Side-chain changes in a nanobody against a cation transport ATPase

The starting design is a 125-residue nanobody modelled against a largely helical face of a cation transport ATPase from Eubacteriales. The target sequence may represent a single domain of that protein.

Target: MYQTTVNIEGMACGMCESHINDAIRRAFPAAKKVSSSRRKKTSVFYTEEPVDPSDIQAVIEASGYHYLSSETACCEKKKGLFRRS

Starting nanobody: DVQLVESGGGLVNPGGSLRLSCAASGRISAIFAIGWFRQAPGKEREFVVAIRKDRILGDAVSLEGRFTISRDNAKNTVYLQINSLRPEDTAVYYCASGIPYGGSNRLRESDVNYWGQGTLVTVSS

Computed backbone of the complex, before any changes:
Amino acid sequence: MYQTTVNIEGMACGMCESHINDAIRRAFPAAKKVSSSRRKKTSVFYTEEPVDPSDIQAVIEASGYHYLSSETACCEKKKGLFRRS
Amino acid sequence: DVQLVESGGGLVNPGGSLRLSCAASGRISAIFAIGWFRQAPGKEREFVVAIRKDRILGDAVSLEGRFTISRDNAKNTVYLQINSLRPEDTAVYYCASGIPYGGSNRLRESDVNYWGQGTLVTVSS
Repeated sequence: MYQTTVNIEGMACGMCESHINDAIRRAFPAAKKVSSSRRKKTSVFYTEEPVDPSDIQAVIEASGYHYLSSETACCEKKKGLFRRS
Repeated sequence: DVQLVESGGGLVNPGGSLRLSCAASGRISAIFAIGWFRQAPGKEREFVVAIRKDRILGDAVSLEGRFTISRDNAKNTVYLQINSLRPEDTAVYYCASGIPYGGSNRLRESDVNYWGQGTLVTVSS
């Protein structure tokens, strides 16, 4: 499982959070736990395979927001010590 | 924003070939997939082919391999080579940029964020 954090400029209101979430879900239907925060200026989602940052940039930009950067980390091996379950 | 400008349309004889160009400018980073739709007289606009990086999106059955899409990233230009032209290929060809629903091998009109103005291709009969 890979966690992607997207840094975004231009989320002015709470409806922007829902708008970005919907755009991400539509473009990447395998994405889970999609959430956006205008306070943190981020969107976060989880996928089984890494998503190309240029795909993320195109989705954010085509939706009318400003893509700044993204970071993707494999979270299962290091943090997901299998004993948590 | 993103501007798409088509060129290369014209009148051709059946069996001929034509290369259409689509020059993209402006916010190139908003372009996910880019390609072509066409609208024949009296018909609905239909998807032809698109390209995403080096992956081609299209329905091979309806194209029979006569349409080849390519791109020149240095010029931000996408090309449509149309070979073995038939009268039924007569249409206005539109450049379009959009985001396919994930896993789809086509763009629907609702997936398109940016349209060109179109270039007319007429195949004499």

Residues are numbered sequentially along each chain, not by an antibody scheme. Nothing here is measured: the structures are predicted, and each outcome comes from comparing computed interfaces.

All three binding loops reach the target. In CDR1, Arg27 forms a salt bridge with target Glu61, Ala30 rests against the same glutamate, Ser29 meets target Gln57, and Phe32 lies on target Asp55 and Ala58. In CDR2, Arg52 pairs with target Asp55, while Lys53 pairs with target Asp52 and Asp55 and hydrogen bonds to Ser54. In CDR3, Ile99 sits against target Ala27 and Val59, and Tyr101, Gly102 and Asp111 gather around target Arg26.

Each mutant is made from the best design so far, called the template. Changes are always in the nanobody.

The mutant A30S/R55G scores below the starting design. Ser30 keeps the contact that alanine makes with target Glu61 and also reaches Ala62, while binder position 55 has no stable partner as either arginine or glycine. These contacts do not explain the decline. A partly buried hydroxyl or a more flexible CDR2 could be responsible, and neither change is kept.

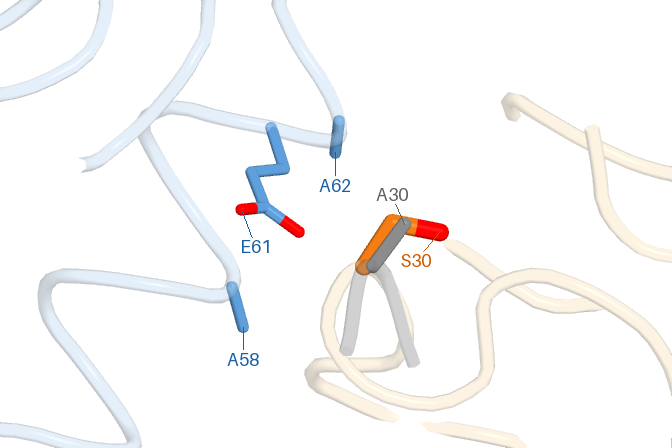
A30S is shown beside target Ala58, Glu61 and Ala62, with the old side chain in gray, the new one in orange and target residues in blue. Here and below, any dashes link polar atoms that lie close in one sampled model; the discussion ignores those that don't recur across predictions.

With S29N/K53S, predicted affinity decreases sharply. The mutant cannot be placed reliably on the target, so only the old contacts offer guidance. Ser29 touches target Gln57, and Lys53 sets its positive charge between target Asp52 and Asp55. A short, neutral serine cannot replace those salt bridges, which makes K53S the likelier cause, although S29N may contribute.

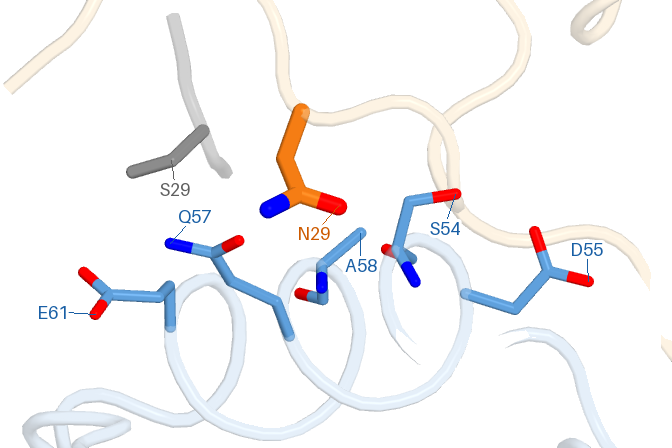
S29N, laid onto the earlier design's pose, is shown near target Gln57, Ala58 and Glu61.

The single change L107F improves the modelled interface. Neither leucine nor phenylalanine at this CDR3 position makes lasting contact with the target, and binder Lys53 even loses its salt bridge to target Asp55. The contacts thus leave the gain unexplained, though the larger ring may help to support the loop. This mutant becomes the template.

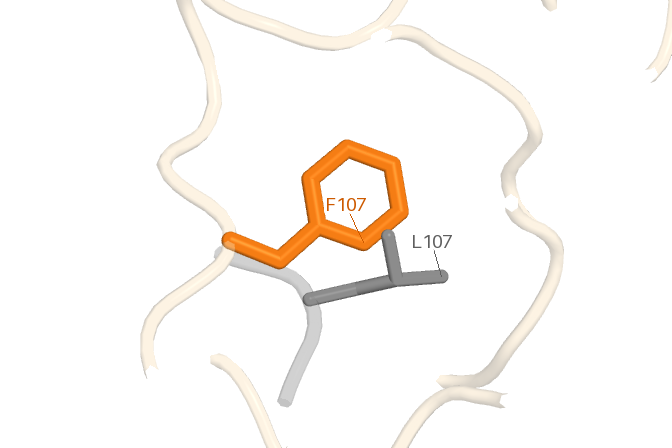
L107F is shown with no target residue near enough to be drawn.

Next, I99G/P100N is expected to hurt badly. In the template, Ile99 fits against target Ala27, Val59 and Ala62 and makes a backbone hydrogen bond to Arg26, which binder Pro100 only grazes. The mutant has no dependable pose. Glycine removes the hydrophobic side chain, and replacing proline frees the backbone, so the pair probably costs both packing and loop shape.

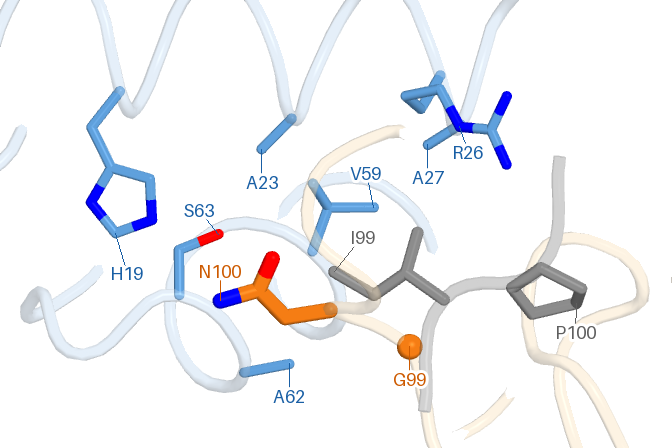
I99G and P100N are shown with target residues including Arg26, Ala27, Val59 and Ala62.

For S29Q/L57I, predicted binding is improved. In the template, Ser29 touches target Gln57 and hydrogen bonds to Glu61. The longer glutamine lies against both, and its backbone forms a hydrogen bond with that of target Ala58. Binder position 57 has no regular contact before or after. A broader fit along the helix is a plausible explanation, but an indirect effect of Ile57 cannot be excluded. Both changes are carried forward.

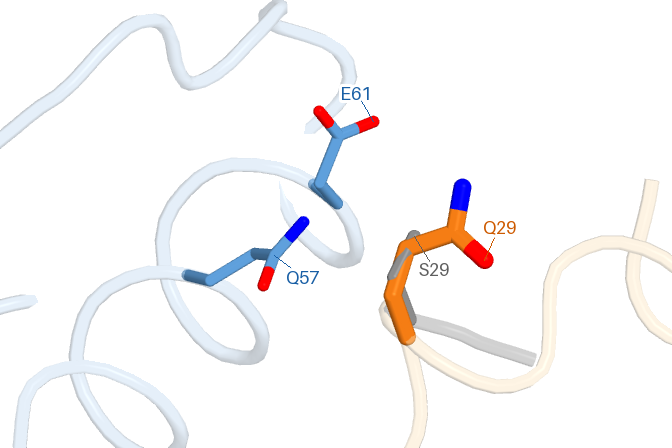
S29Q is shown with target Gln57 and Glu61.

Under F32H/Y101E, the modelled interface deteriorates severely. Phe32 in the template covers a mostly nonpolar patch formed by target Ala27, Phe28, Asp55, Ala58 and Val59, and Tyr101 leans on target Arg26. The mutant's position is uncertain. Histidine is smaller and more polar than phenylalanine, and glutamate, although opposite in charge to arginine, lacks the broad face of tyrosine. Either loss could account for the result.

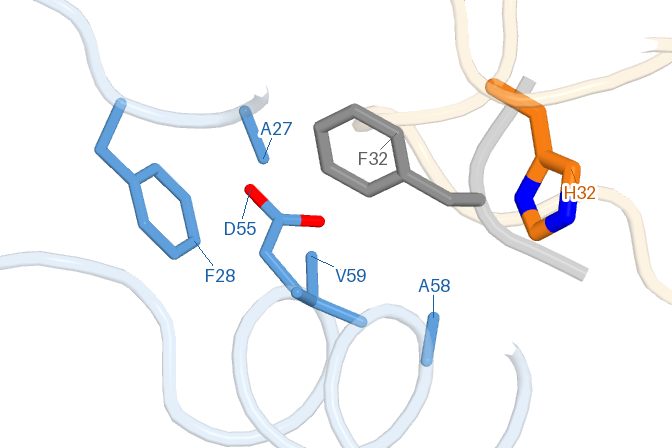
F32H is shown among target Ala27, Phe28, Asp55, Ala58 and Val59.

Predicted affinity for I28T/R52Q increases over that of the template. Binder position 28 holds no steady contact in either form. At position 52, a salt bridge to target Asp55 gives way to a hydrogen bond from glutamine. With Lys53 next door, a neutral donor may serve this aspartate without crowding positive charges together, although Thr28 could also be responsible for the gain. Both changes enter the template.

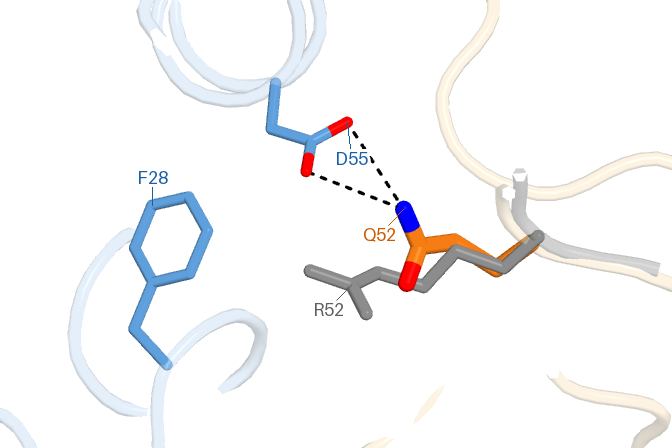
R52Q is shown beside target Phe28 and Asp55.

The K53F/Y101G mutant scores far below this new template. Before the change, Lys53 forms salt bridges with target Asp52 and, once again, Asp55, and hydrogen bonds to Ser54, while Tyr101 lies against target Arg26. Afterwards no trustworthy pose emerges. Phenylalanine offers the acidic patch neither a charge nor a side-chain donor, and glycine leaves nothing to cover the arginine, so both regions may suffer.

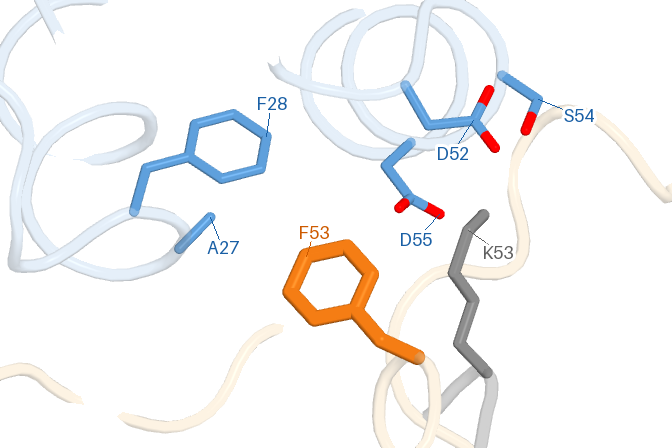
K53F is shown with target residues including Asp52, Ser54 and Asp55.

With I99T/G102L, predicted binding is greatly reduced. Ile99 nestles among target Arg26, Ala27, Val59 and Ala62, whereas the smaller, polar threonine only brushes Val59 and Ala62. Gly102 makes a main-chain hydrogen bond with target Arg26, but Leu102 lacks it and merely skims Ala27 and Pro29. Binder Asn113 also loses its hydrogen bond to the backbone of target Ala62. CDR3 seems to sit less closely, perhaps because one site is underfilled and the other crowded.

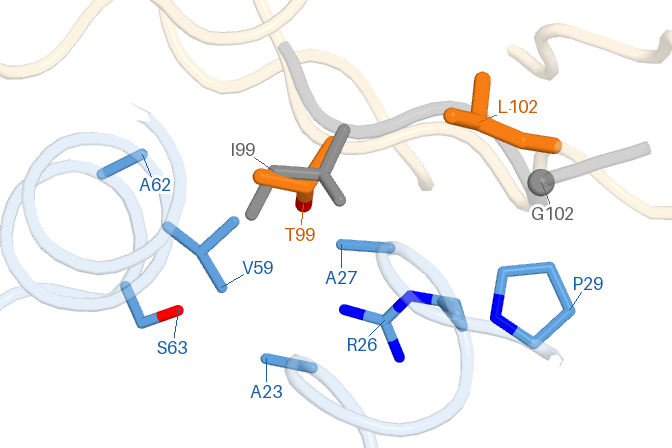
I99T and G102L are shown near target Arg26, Ala27, Pro29, Val59 and Ala62.

On its own, I99F causes a large decrease in predicted affinity. Phenylalanine keeps the backbone hydrogen bond to target Arg26 and contacts Ala23, Arg26 and Ala62, but gives up Ala27 and Val59. Elsewhere, binder Phe32 loses target Ala27, Lys53 loses its packing against target Asp55, and Asn113 loses its hydrogen bond, although Gln29 regains contact with target Glu61. Hydrophobicity is evidently not enough: the flat ring appears to fit poorly where a branched chain fits well.

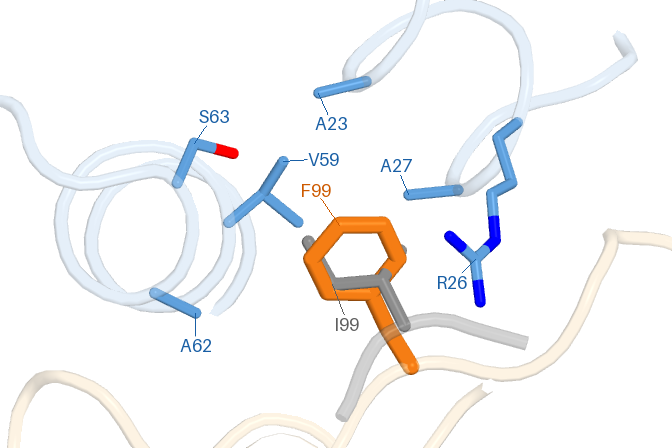
I99F is shown with target residues including Ala23, Arg26, Ala27, Val59 and Ala62.

The pair R27G/N113G is expected to hurt greatly. Binder Arg27 supplies the salt bridge to target Glu61, and Asn113 rests on target Ala62 and hydrogen bonds to its backbone. Without these side chains, the prediction settles on no clear arrangement. Lost polar contacts and added flexibility are both reasonable causes, and this mutant alone cannot separate the two positions.

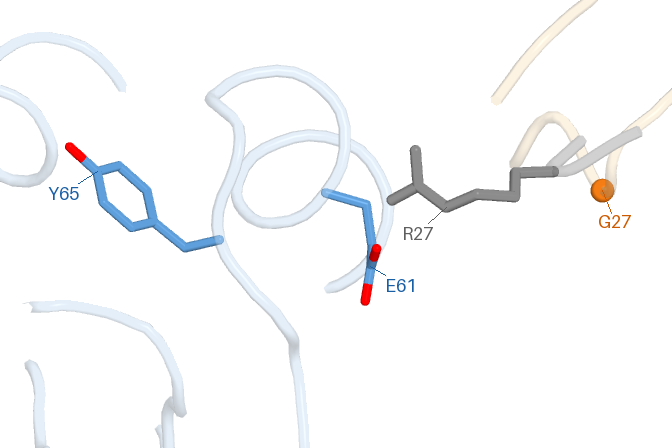
R27G, laid onto the earlier design's pose, is shown with target Glu61 and Tyr65.

When I57L/D111E is introduced, the modelled interface deteriorates. Binder position 57, returned to leucine, still has no consistent partner. Asp111 forms a salt bridge with target Arg26, but glutamate, one methylene longer, hardly meets it. Target Asp55 also loses the hydrogen bond from binder Gln52 and the packing of Lys53. The decline could stem from the altered reach of the acid or from a shift in CDR2.

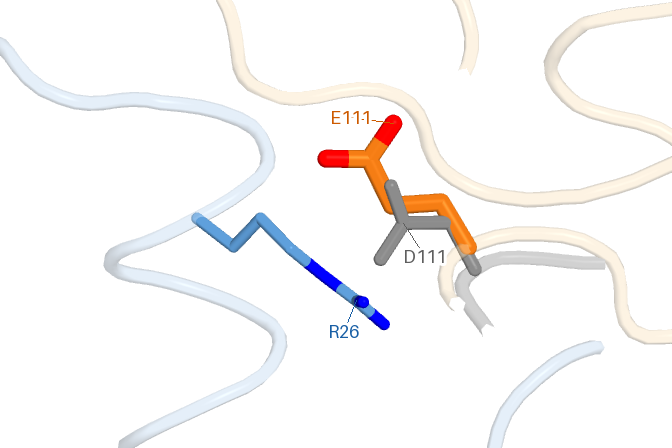
D111E is shown beside target Arg26.

G103D leaves predicted binding essentially unchanged. Glycine at this CDR3 position scarcely reaches target Pro29, and aspartate makes fuller contact with it. At the same time, binder Arg108 comes close to the like charge of target Arg26. The added packing and the repulsion may cancel, and the template keeps its glycine.

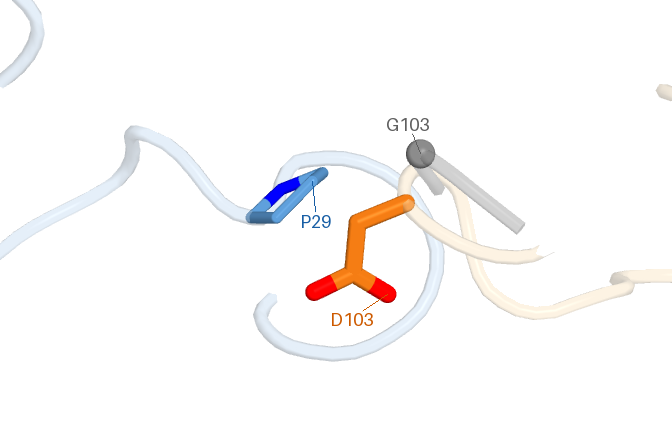
G103D is shown next to target Pro29.

D111E/N113G scores about level with the template. Glu111 again fails to bridge to target Arg26, and Gly113 gives up the contacts with target Ala62. Binder Gln29 gains packing against target Glu61, while Lys53 loses it against Asp55. Unless the changes compensate for each other, neither Asp111 nor Asn113 is essential. This shifts suspicion toward R27G and I57L in the earlier pairs, without proving either responsible. The template stays as it is.

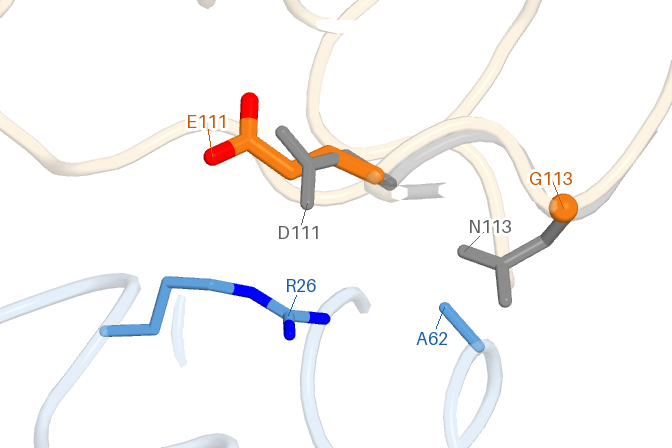
N113G and D111E are shown with target Arg26 and Ala62.

With Q29S/K53R, predicted affinity holds about steady. Ser29 touches target Gln57, as glutamine does, and adds a hydrogen bond to Glu61. Arg53 preserves the salt bridges to target Asp52 and Asp55 and the hydrogen bond to Ser54. Set beside the serine and phenylalanine mutants, this suggests that position 53 needs a long, positive side chain and accepts either kind. Neither change is adopted.

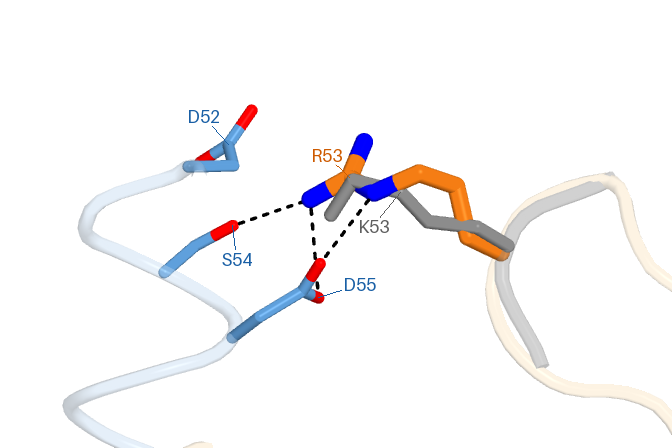
K53R is shown with target Asp52, Ser54 and Asp55.

F32T by itself reduces predicted binding steeply. The phenylalanine ring spans target Ala27, Phe28, Asp55, Ala58 and Val59, linking the two helices, whereas the threonine mutant finds no convincing placement. A small polar side chain presumably cannot cover this surface. The result isolates the importance of Phe32, which the earlier histidine pair could only suggest.

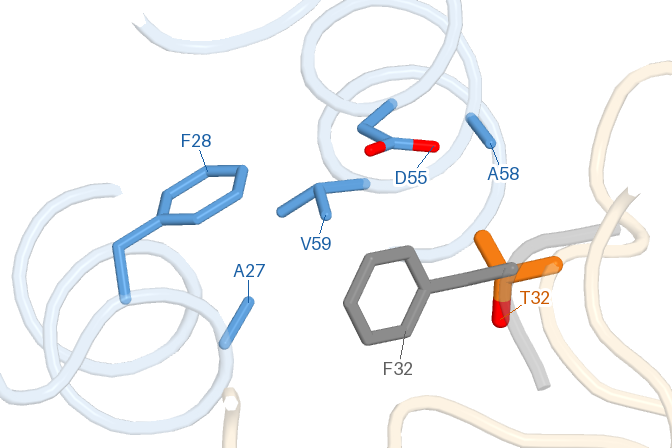
F32T is shown among target Ala27, Phe28, Asp55, Ala58 and Val59.

The best design overall carries I28T/S29Q/R52Q/L57I/L107F. It scores far above the starting design, and its interface is predicted with confidence.

Final nanobody: DVQLVESGGGLVNPGGSLRLSCAASGRTQAIFAIGWFRQAPGKEREFVVAIQKDRIIGDAVSLEGRFTISRDNAKNTVYLQINSLRPEDTAVYYCASGIPYGGSNRFRESDVNYWGQGTLVTVSS

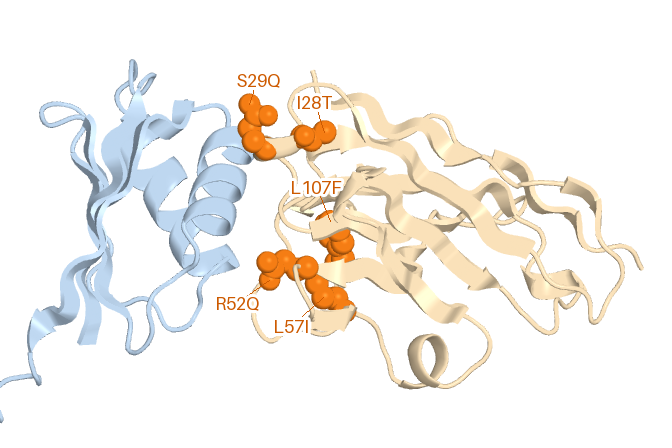
The whole final complex is shown with the target in pale blue, the binder in pale orange and the side chains that differ from the start as orange spheres.

Against this target, the predictions favor a closely fitted hydrophobic center with complementary charges around it. The center is best supported by single changes: binder Phe32 covers the patch around target Ala27, Phe28 and Val59, and a branched aliphatic Ile99 fits beside it. Evidence from paired changes favors lysine or arginine at binder position 53 for target Asp52 and Asp55, Arg27 for target Glu61, and an aromatic Tyr101 with a compact Gly102 at target Arg26.

The predictions also favor Phe107, despite its lack of steady target contact, and the pairs Thr28 with Gln52 and Gln29 with Ile57, within which credit cannot be assigned. Binder positions 103, 111 and 113 appear more tolerant. The changes to avoid are a smaller or polar residue at 32, either shrinking Ile99 or replacing it with a phenyl ring, and, with less certainty, removing the positive charge at 27 or 53, losing the ring at 101, or adding bulk at 102.